# A nanobody against the helical face of Primosomal protein 1

This site on Salmonella enterica Primosomal protein 1 asks a binder to cover a helical surface rich in alanine, which offers little to grip, while accommodating an exposed tyrosine and a rim of polar and charged groups. Nonpolar packing and hydrogen bonding have to work in the same pose. The structures and binding effects described here, however plausible, are computed predictions and have not been measured.

Target sequence: IPCGKFAMYPAWQPDADFQRQAALWGVALREPVTAEELAAFIAYWQAEGKVFHHIQWQQKLARSVQISRSSNGGMPQRDINSVSEPDNHIPPGFRGHHHHHH

Starting nanobody: QVQLQESGGGLVQAGGSLRLSCATSTHLSSLIFVAWFRQAPGKEREFVAVLIIRHGKTDYANSVKNRFTISRDNAKNTVYLQMNSLKPEDTAVYYCAAMERSPDDDGETLGLNWGQGTQVTVSS

Modelled complex:
């Protein structure tokens, strides 16, 4: 892992205890980061070309994963062939109104 | 929403080659990247390759490096995965995925659009 700020690169990985670190930042991940989520994050930020410290990259990853999973009950979008999601009570694009009573 | 359609899968002997295609419903320049993933029965989906559209950089999973090549044809709005020296462990459904550019993009919402997949079977 490079010292200081660095641009995103293909081999980058979060720390082995990333899930624990994310929880300390207020991001409770129900599942580890998936290959799909990590690849999308790396490719996006490689295209942007911005530089950050490793911990800042990890904080950005935690936030992106949290947001991405918010439409799926906090679970990764793993089964693209599923007719329905496990938590299918949330309409697409619905934010701030996710409560179980719907 | 970009639509993706994979093609080119099939049955091939170990050591053989296939070229997969991912046709997109939009010009490739409207995409940030196109990636290939694969999923064997009973396994998690895994990353295979990515092409970052703007600057043409590519990356590969270690298991396919030097055997697979991702490339593009802008005129056909198509991204390819050339798979050489195929092994039985390459047997999987191959999916392409892409991310569209968005004017509201702040780097926080990283959703993928997926194709339906194409089966690759490598016999020993």
């Amino acid at each position: 892992i490079p010292c200081g700020k660095f641009a995103m690169y293909p081999a980058w990985q979060p720390d082995a205890d990333f899930q624990r670190q994310a929880a300390l930042w207020g991001v409770a991940l129900r599942e580890p980061v998936t290959a799909e989520e990590l690849a999308a994050f790396i490719a996006y930020w490689q295209a942007e070309g911005k530089v950050f410290h490793h911990i800042q990259w990890q904080q950005k990853l935690a936030r992106s994963v949290q947001i991405s999973r918010s439409s799926n009950g906090g679970m990764p979008q793993r089964d693209i062939n599923s007719v329905s999601e496990p938590d299918n009570h949330i309409p697409p694009g619905f934010r701030g109104h996710h409560h179980h009573h719907h | 929403q970009v639509q993706l359609q994979e093609s080119g899968g099939g049955l091939v002997q170990a050591g053989g080659s296939l070229r997969l295609s991912c046709a997109t419903s939009t010009h490739l320049s409207s995409l940030i990247f196109v990636a290939w993933f694969r999923q064997a029965p009973g396994k998690e989906r895994e990353f295979v390759a990515v092409l970052i559209i703007r600057h043409g950089k590519t990356d590969y999973a270690n298991s396919v490096k030097n055997r697979f090549t991702i490339s593009r044809d802008n005129a056909k709005n198509t991204v390819y995965l050339q798979m050489n020296s195929l092994k039985p462990e390459d047997t999987a459904v191959y999916y392409c995925a892409a991310m569209e550019r968005s004017p509201d993009d702040d780097g926080e919402t990283l959703g993928l659009n997926w194709g339906q997949g194409t089966q690759v079977t490598v016999s020993s």

Residues are numbered sequentially along each chain, without an antibody numbering scheme. Each variant is made from, and compared with, the best design so far, called the baseline.

## The loops around the target's Ala40 and Tyr44

The first variant has tryptophan in place of Phe33, valine in place of Asp59 and methionine in place of Gly107. My read is a large loss in predicted affinity. In the baseline, Phe33 (CDR1) rests on the target's Ala40 and Ala43, Asp59 (CDR2) meets its Pro10, and the Gly107 backbone (CDR3) hydrogen-bonds to its Tyr44 and Ser64. The variant has no reliable pose, so crowding by the larger side chains is only a guess.

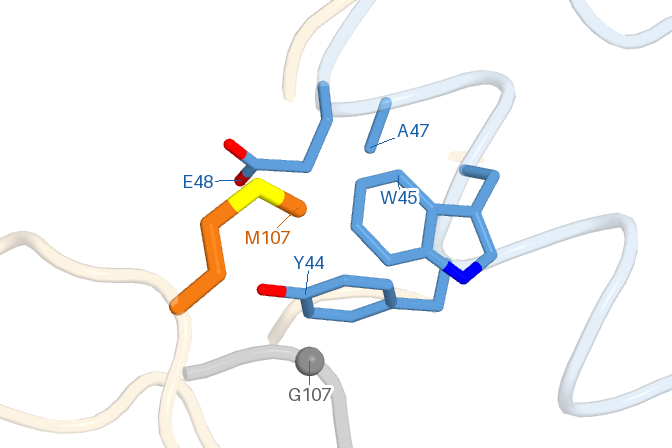
Methionine in place of Gly107, overlaid on the baseline pose near target Tyr44 and Trp45, with the old residue gray, the new one orange and the target blue. These views use one predicted model apiece and draw its polar contacts as dashes; a bond that most other predictions lack is treated as absent in the text.

Next come isoleucine in place of Phe33, leucine in place of Met99 and tryptophan in place of Asp105. Basically, these push predicted binding far downward. Met99 and Asp105, both in CDR3, lie against the target's Tyr44, and Asp105 also hydrogen-bonds to it. Removing the aspartate could ease repulsion from target Glu48, but no convincing complex forms.

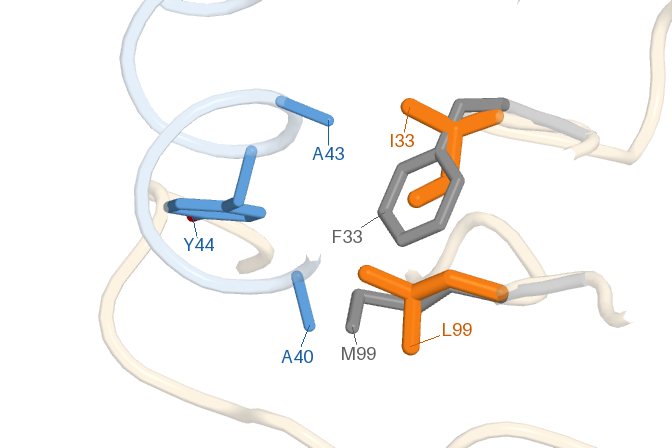
Isoleucine at 33 and leucine at 99, overlaid on the baseline pose beside target Ala40, Ala43 and Tyr44.

With leucine in place of Ile32, tyrosine in place of Thr109 and phenylalanine in place of Leu112, the predicted advantage goes heavily to the baseline. There, Ile32 contacts the target's Tyr44, Thr109 grazes its Ile67 and Leu112 covers its Ala40. The variant's placement is too uncertain to single out a cause.

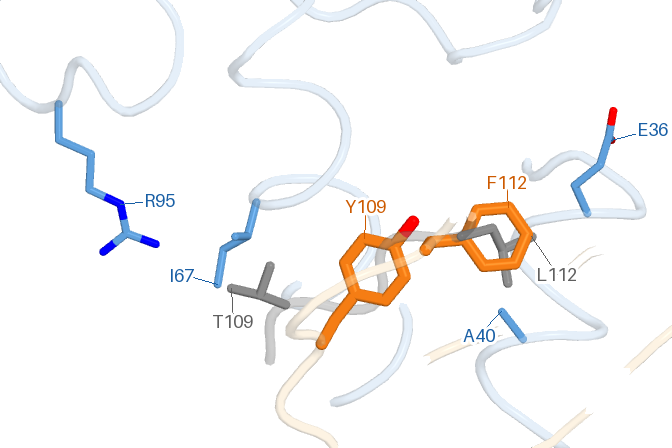
Phenylalanine at 112 and tyrosine at 109, overlaid on the baseline pose near target Ala40 and Ile67.

## CDR2 and CDR3 along the helices

Leucine in place of Ile52, in CDR2, seems to help predicted binding. Isoleucine contacts the target's Gln46 and Ala47, whereas leucine reaches Ala43 and Gln46. Moving the branch one carbon outward may suit this shallow surface. Elsewhere, the binder's Arg45 gains a salt bridge to target Glu36, while its Arg54 loses a hydrogen bond to the target's Ala47 backbone. This variant becomes the baseline.

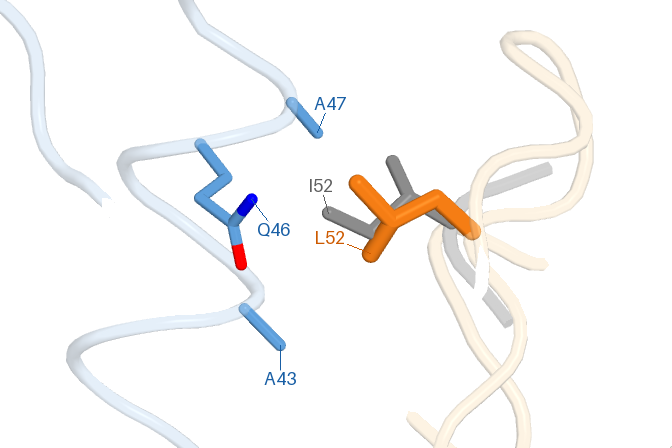
Leucine in place of Ile52, with target Ala43, Gln46 and Ala47.

The variant with phenylalanine in place of Met99, glycine in place of Ser102 and asparagine in place of Gly111 is predicted to bind better. Phe99 keeps the contact with target Tyr44, now with an aromatic ring, and position 102 still has no stable partner. Asn111 sits against the target's Ser68 and hydrogen-bonds to its backbone, where glycine made no lasting contact.

As the pose shifts, the binder's Phe33 reaches target Tyr44 and its Leu110 backbone bonds to target Ser68, while its Gly107 and Leu110 let go of target Ser64. The gain cannot be assigned to one mutation, and all three carry forward.

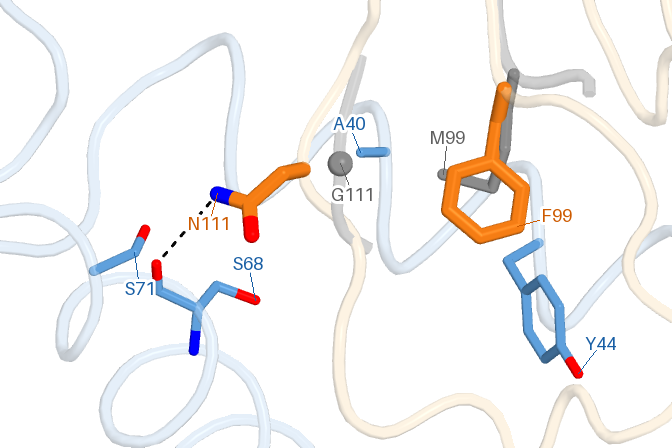
Phenylalanine at 99 and asparagine at 111, with target Ala40, Tyr44, Ser68 and Ser71.

Here is my read on arginine in place of His55, proline in place of Asp106 and phenylalanine in place of Leu112: a steep loss in computed affinity. His55 only brushes the target's Ala47, and Asp106 its Tyr44 and Trp45. Proline could distort CDR3, or phenylalanine crowd target Ala40, but there is no dependable pose to check.

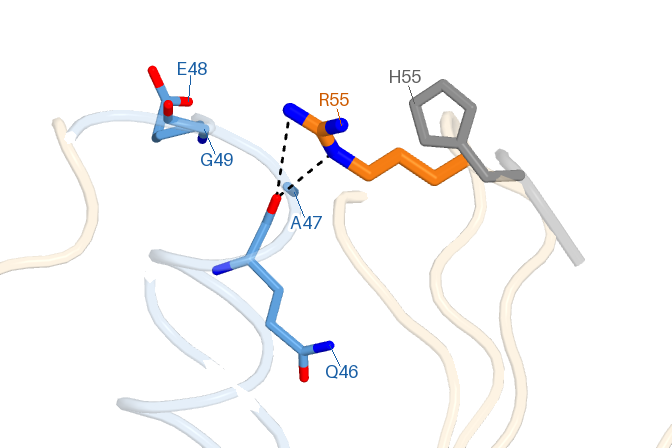
Arginine in place of His55, near target Gln46, Ala47 and Glu48.

Arginine in place of His55 and phenylalanine in place of Leu112, now with tyrosine in place of Thr109, send predicted binding sharply down. Thr109 only skims the target's Ile67 and Ser68 in the baseline. Again no clear pose emerges, so the previous variant's proline is not needed for such a loss.

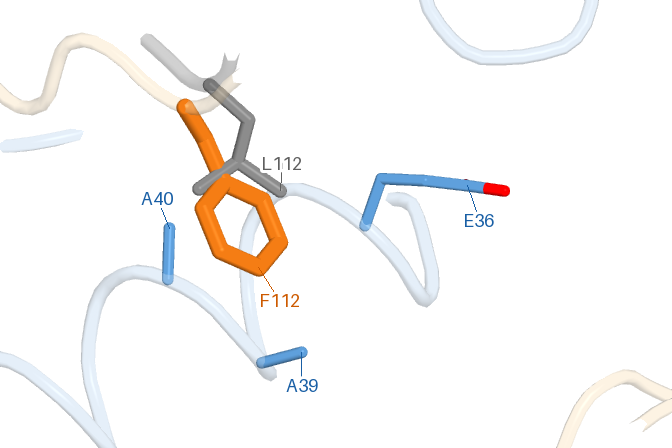
Phenylalanine in place of Leu112, near target Glu36, Ala39 and Ala40.

Set methionine in place of Phe33, serine in place of Leu52 and histidine in place of Leu110 against the baseline, and the baseline has a wide predicted advantage. The nanobody docks differently. Met33 leaves the target's Ala40 and Ala43 for Ala47 and Glu48, keeping Tyr44, and Ser52 loses steady contact. Leu110 covered target Ala40, Phe41 and Tyr44, but His110 retains only Tyr44 and lacks the backbone bond to Ser68. Stripping nonpolar cover from the alanines is a plausible cause.

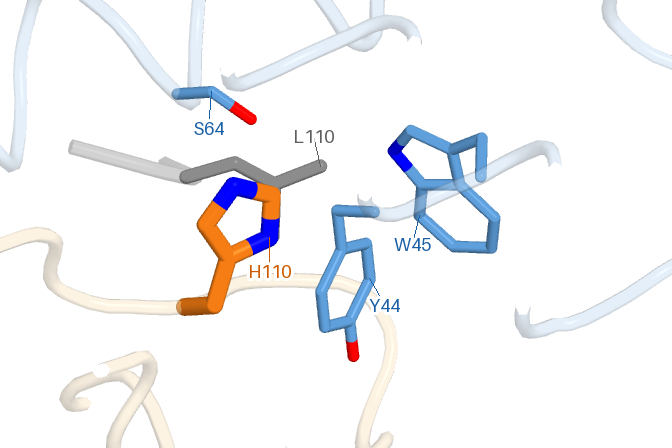
Histidine in place of Leu110, with the baseline overlaid on the new pose, near target Tyr44, Trp45 and Ser64.

Valine in place of Asp106 seems to hurt predicted binding. Both residues barely reach the target's Tyr44, yet the pose moves. The binder's Asp105 comes off that tyrosine, its Glu108 stops packing against target Arg63, and its Asn111 loses the hydrogen bond to target Ser68. The aspartate may therefore support the shape of CDR3.

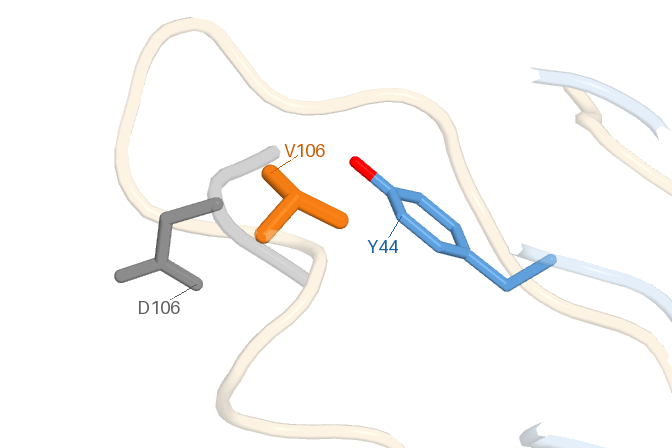
Valine in place of Asp106, beside target Tyr44.

The variant with alanine in place of Phe33, tyrosine in place of Thr109 and isoleucine in place of Asn111 is predicted to bind worse. In a different pose, Tyr109 spreads over the target's Lys60, Arg63 and Ile67. However, Ala33 keeps only target Tyr44, and Ile111 trades the hydrogen bond to target Ser68 for packing on Ile67. The added contact apparently does not repay these losses.

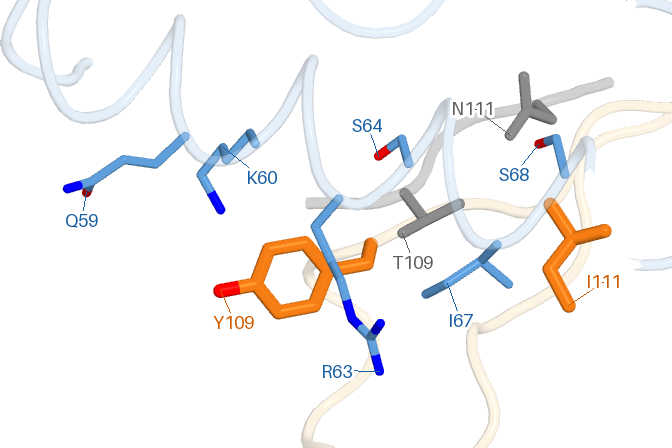
Tyrosine at 109 and isoleucine at 111, with the baseline overlaid on the new pose, near target Lys60, Arg63, Ile67 and Ser68.

## The alanine patch and its edges

For isoleucine in place of Leu52, glutamate in place of Asp105 and glutamate in place of Leu112, my read is a large drop in expected affinity. No trustworthy pose results. The variant undoes the earlier change at 52, lengthens the acid beside target Tyr44, and puts a charge where leucine covered target Ala40. That charge could be costly to bury, especially near the target's Glu36.

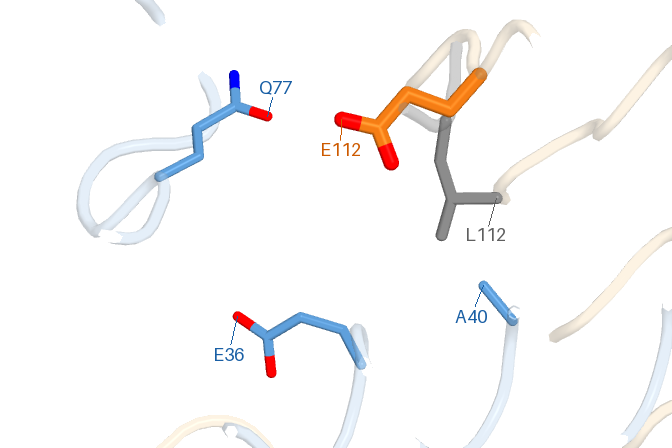
Glutamate in place of Leu112, overlaid on the baseline pose near target Glu36, Ala40 and Gln77.

Basically, phenylalanine in place of Leu52 pushes predicted binding far downward. This mutation alone leaves the nanobody without a credible pose. The space against target Ala43 and Gln46 accepts isoleucine and favors leucine, so a rigid ring is probably too bulky.

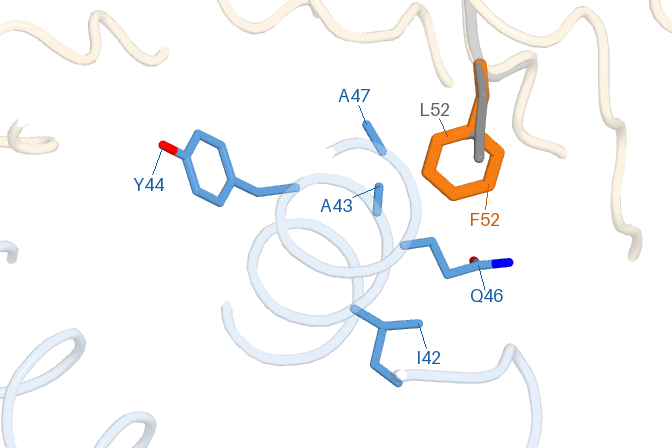
Phenylalanine in place of Leu52, overlaid on the baseline pose near target Ala43, Gln46 and Ala47.

Phenylalanine in place of Leu112, on its own, leaves the baseline far ahead in predicted binding. The ring still contacts target Ala40, but the pose shifts. The binder's Phe33 leaves that alanine, its Phe37 leaves target Glu36, and its Arg45 loses the salt bridge there. New contacts from binder Leu52 to target Ala47, Arg101 to target Glu48 and Gly107 to target Ser64 do not compensate. The ring may act as a wedge, which could also have hurt the earlier variants carrying it.

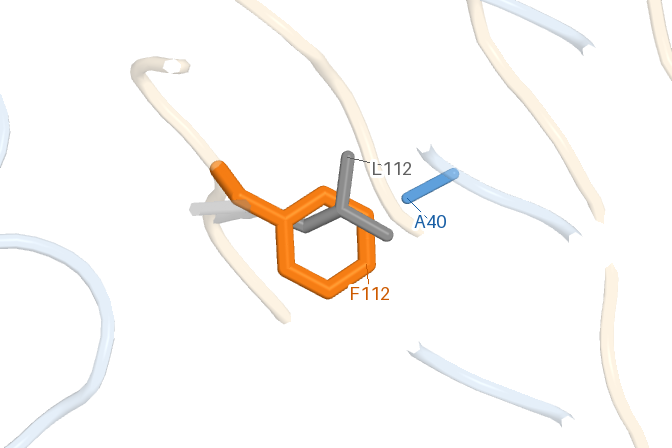
Phenylalanine in place of Leu112 at target Ala40, with the baseline overlaid on the new pose.

Tyrosine in place of Ile32, in CDR1, seems to weaken predicted binding. It keeps the contact with target Tyr44, extends to Ala47 and Glu48, and hydrogen-bonds to Glu48. But the pose shifts and the salt bridge from binder Arg45 to target Glu36 disappears. A gain at one edge of the site may be paid for at the other.

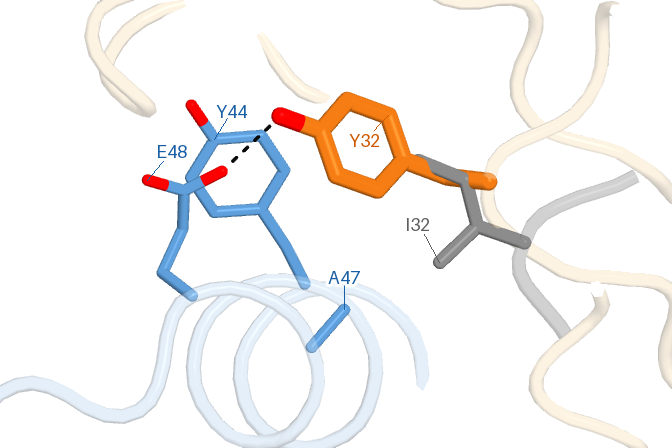
Tyrosine in place of Ile32, with target Tyr44, Ala47 and Glu48.

## CDR3 and its neighbors around target Tyr44 and Ser68

The variant with methionine in place of Asp59, tryptophan in place of Gly107 and tyrosine in place of Thr109 is expected to bind much worse. Met59 adds target Gln46 to its Pro10 contact, and Tyr109 leans on target Ile67. Trp107 lies against the target's Tyr44, Trp45 and Lys60, with its backbone bond moving from Tyr44 to Ser64. Binder Leu110 regains target Ser64, but Asp105 loses target Tyr44 and Glu108 loses its backbone bond to that serine. The bulk may displace the loop, though these contacts do not explain so large a loss.

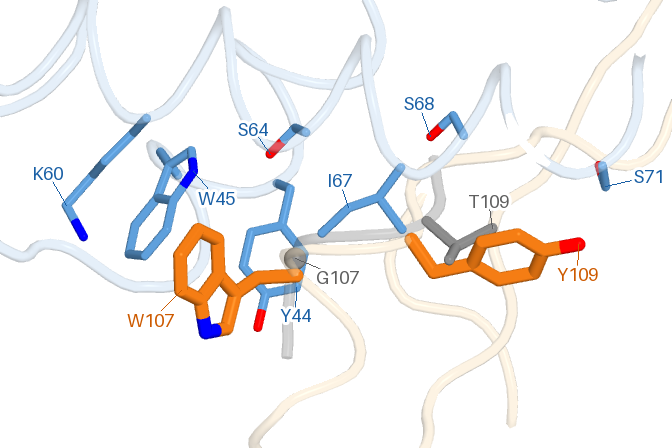
Tryptophan at 107 and tyrosine at 109, near target Tyr44, Trp45, Lys60 and Ile67.

My read on methionine in place of Ile32, glutamine in place of Asp105 and lysine in place of Leu112 is that modelled affinity falls a long way. The first two positions contact target Tyr44 in the baseline, and the variant has no settled pose. Lysine, like glutamate before it, may be a poor cover for target Ala40, but neither charge is tested alone.

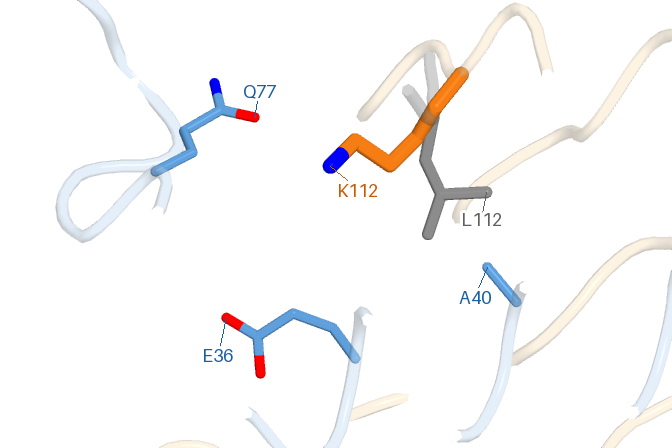
Lysine in place of Leu112, overlaid on the baseline pose near target Glu36, Ala40 and Gln77.

Leucine in place of Ile32, tyrosine in place of Pro103 and leucine in place of Asn111 drive predicted binding steeply down. Ile32 contacts target Tyr44, while Pro103 has no regular partner but may stiffen CDR3. Leucine's side chain cannot reproduce the Asn111 hydrogen bond to target Ser68. Without a reliable pose, these explanations remain tentative.

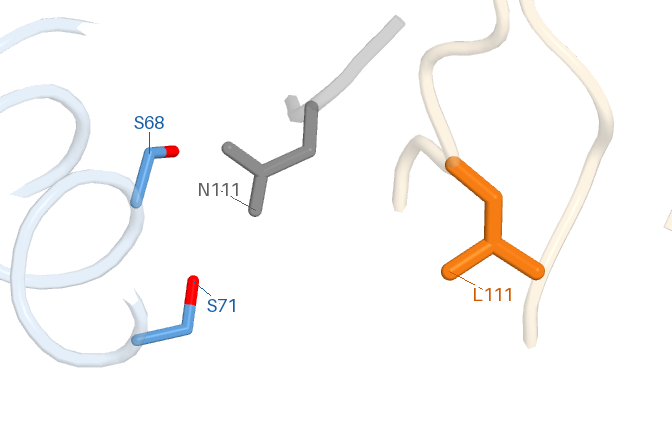
Leucine in place of Asn111, overlaid on the baseline pose near target Ser68 and Ser71.

Tryptophan in place of Phe33, proline in place of Asp59 and isoleucine in place of Glu108, weighed against the baseline, give the baseline a large predicted advantage. Glu108 lies along the target's Arg63 and Ile67 and forms a salt bridge with Arg63, which isoleucine cannot do. The contacts of Phe33 with the target's alanines and of Asp59 with its Pro10 are also at stake, and no well-defined complex shows which matters most.

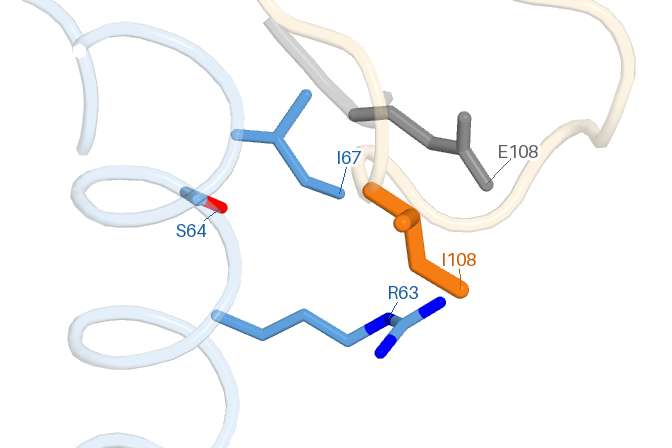
Isoleucine in place of Glu108, with target Arg63, Ser64 and Ile67.

## What the target wants

The best design has leucine in place of Ile52, phenylalanine in place of Met99, glycine in place of Ser102 and asparagine in place of Gly111. It is predicted to bind far better than the starting nanobody, with a confidently modelled interface.

Final nanobody: QVQLQESGGGLVQAGGSLRLSCATSTHLSSLIFVAWFRQAPGKEREFVAVLLIRHGKTDYANSVKNRFTISRDNAKNTVYLQMNSLKPEDTAVYYCAAFERGPDDDGETLNLNWGQGTQVTVSS

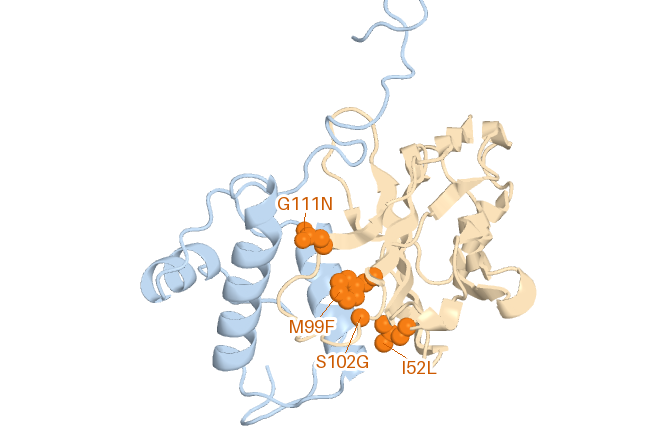
The final complex, with the target pale blue, the binder pale orange and the side chains that differ from the start as orange spheres.

The predictions favor closely fitted nonpolar cover for the target's Ala40 and Ala43, supplied by the binder's Phe33 and leucines at 52, 110 and 112. The clearest evidence is at 52 and 112, where phenylalanine alone causes a large predicted loss. Target Tyr44 is the hub, surrounded by the binder's Ile32, Phe33, Phe99, Asp105 and Leu110 and hydrogen-bonded to its Gly107 backbone.

At the rim, the favored design pairs binder Glu108 with target Arg63, Asn111 with target Ser68, and framework Arg45 with target Glu36. Framework Phe37, Tyr95 and Trp114 add packing around the target's Glu36, Ala39 and Ile80. The preferences at 33, 99, 107, 108, 110 and 111 are less certain, since those positions change only in combination.

The predictions argue against larger rings at 32, 52 and 112, against valine at 106 and, more tentatively, against charge over target Ala40. Extra local contacts tend not to pay when they displace the rest of the interface.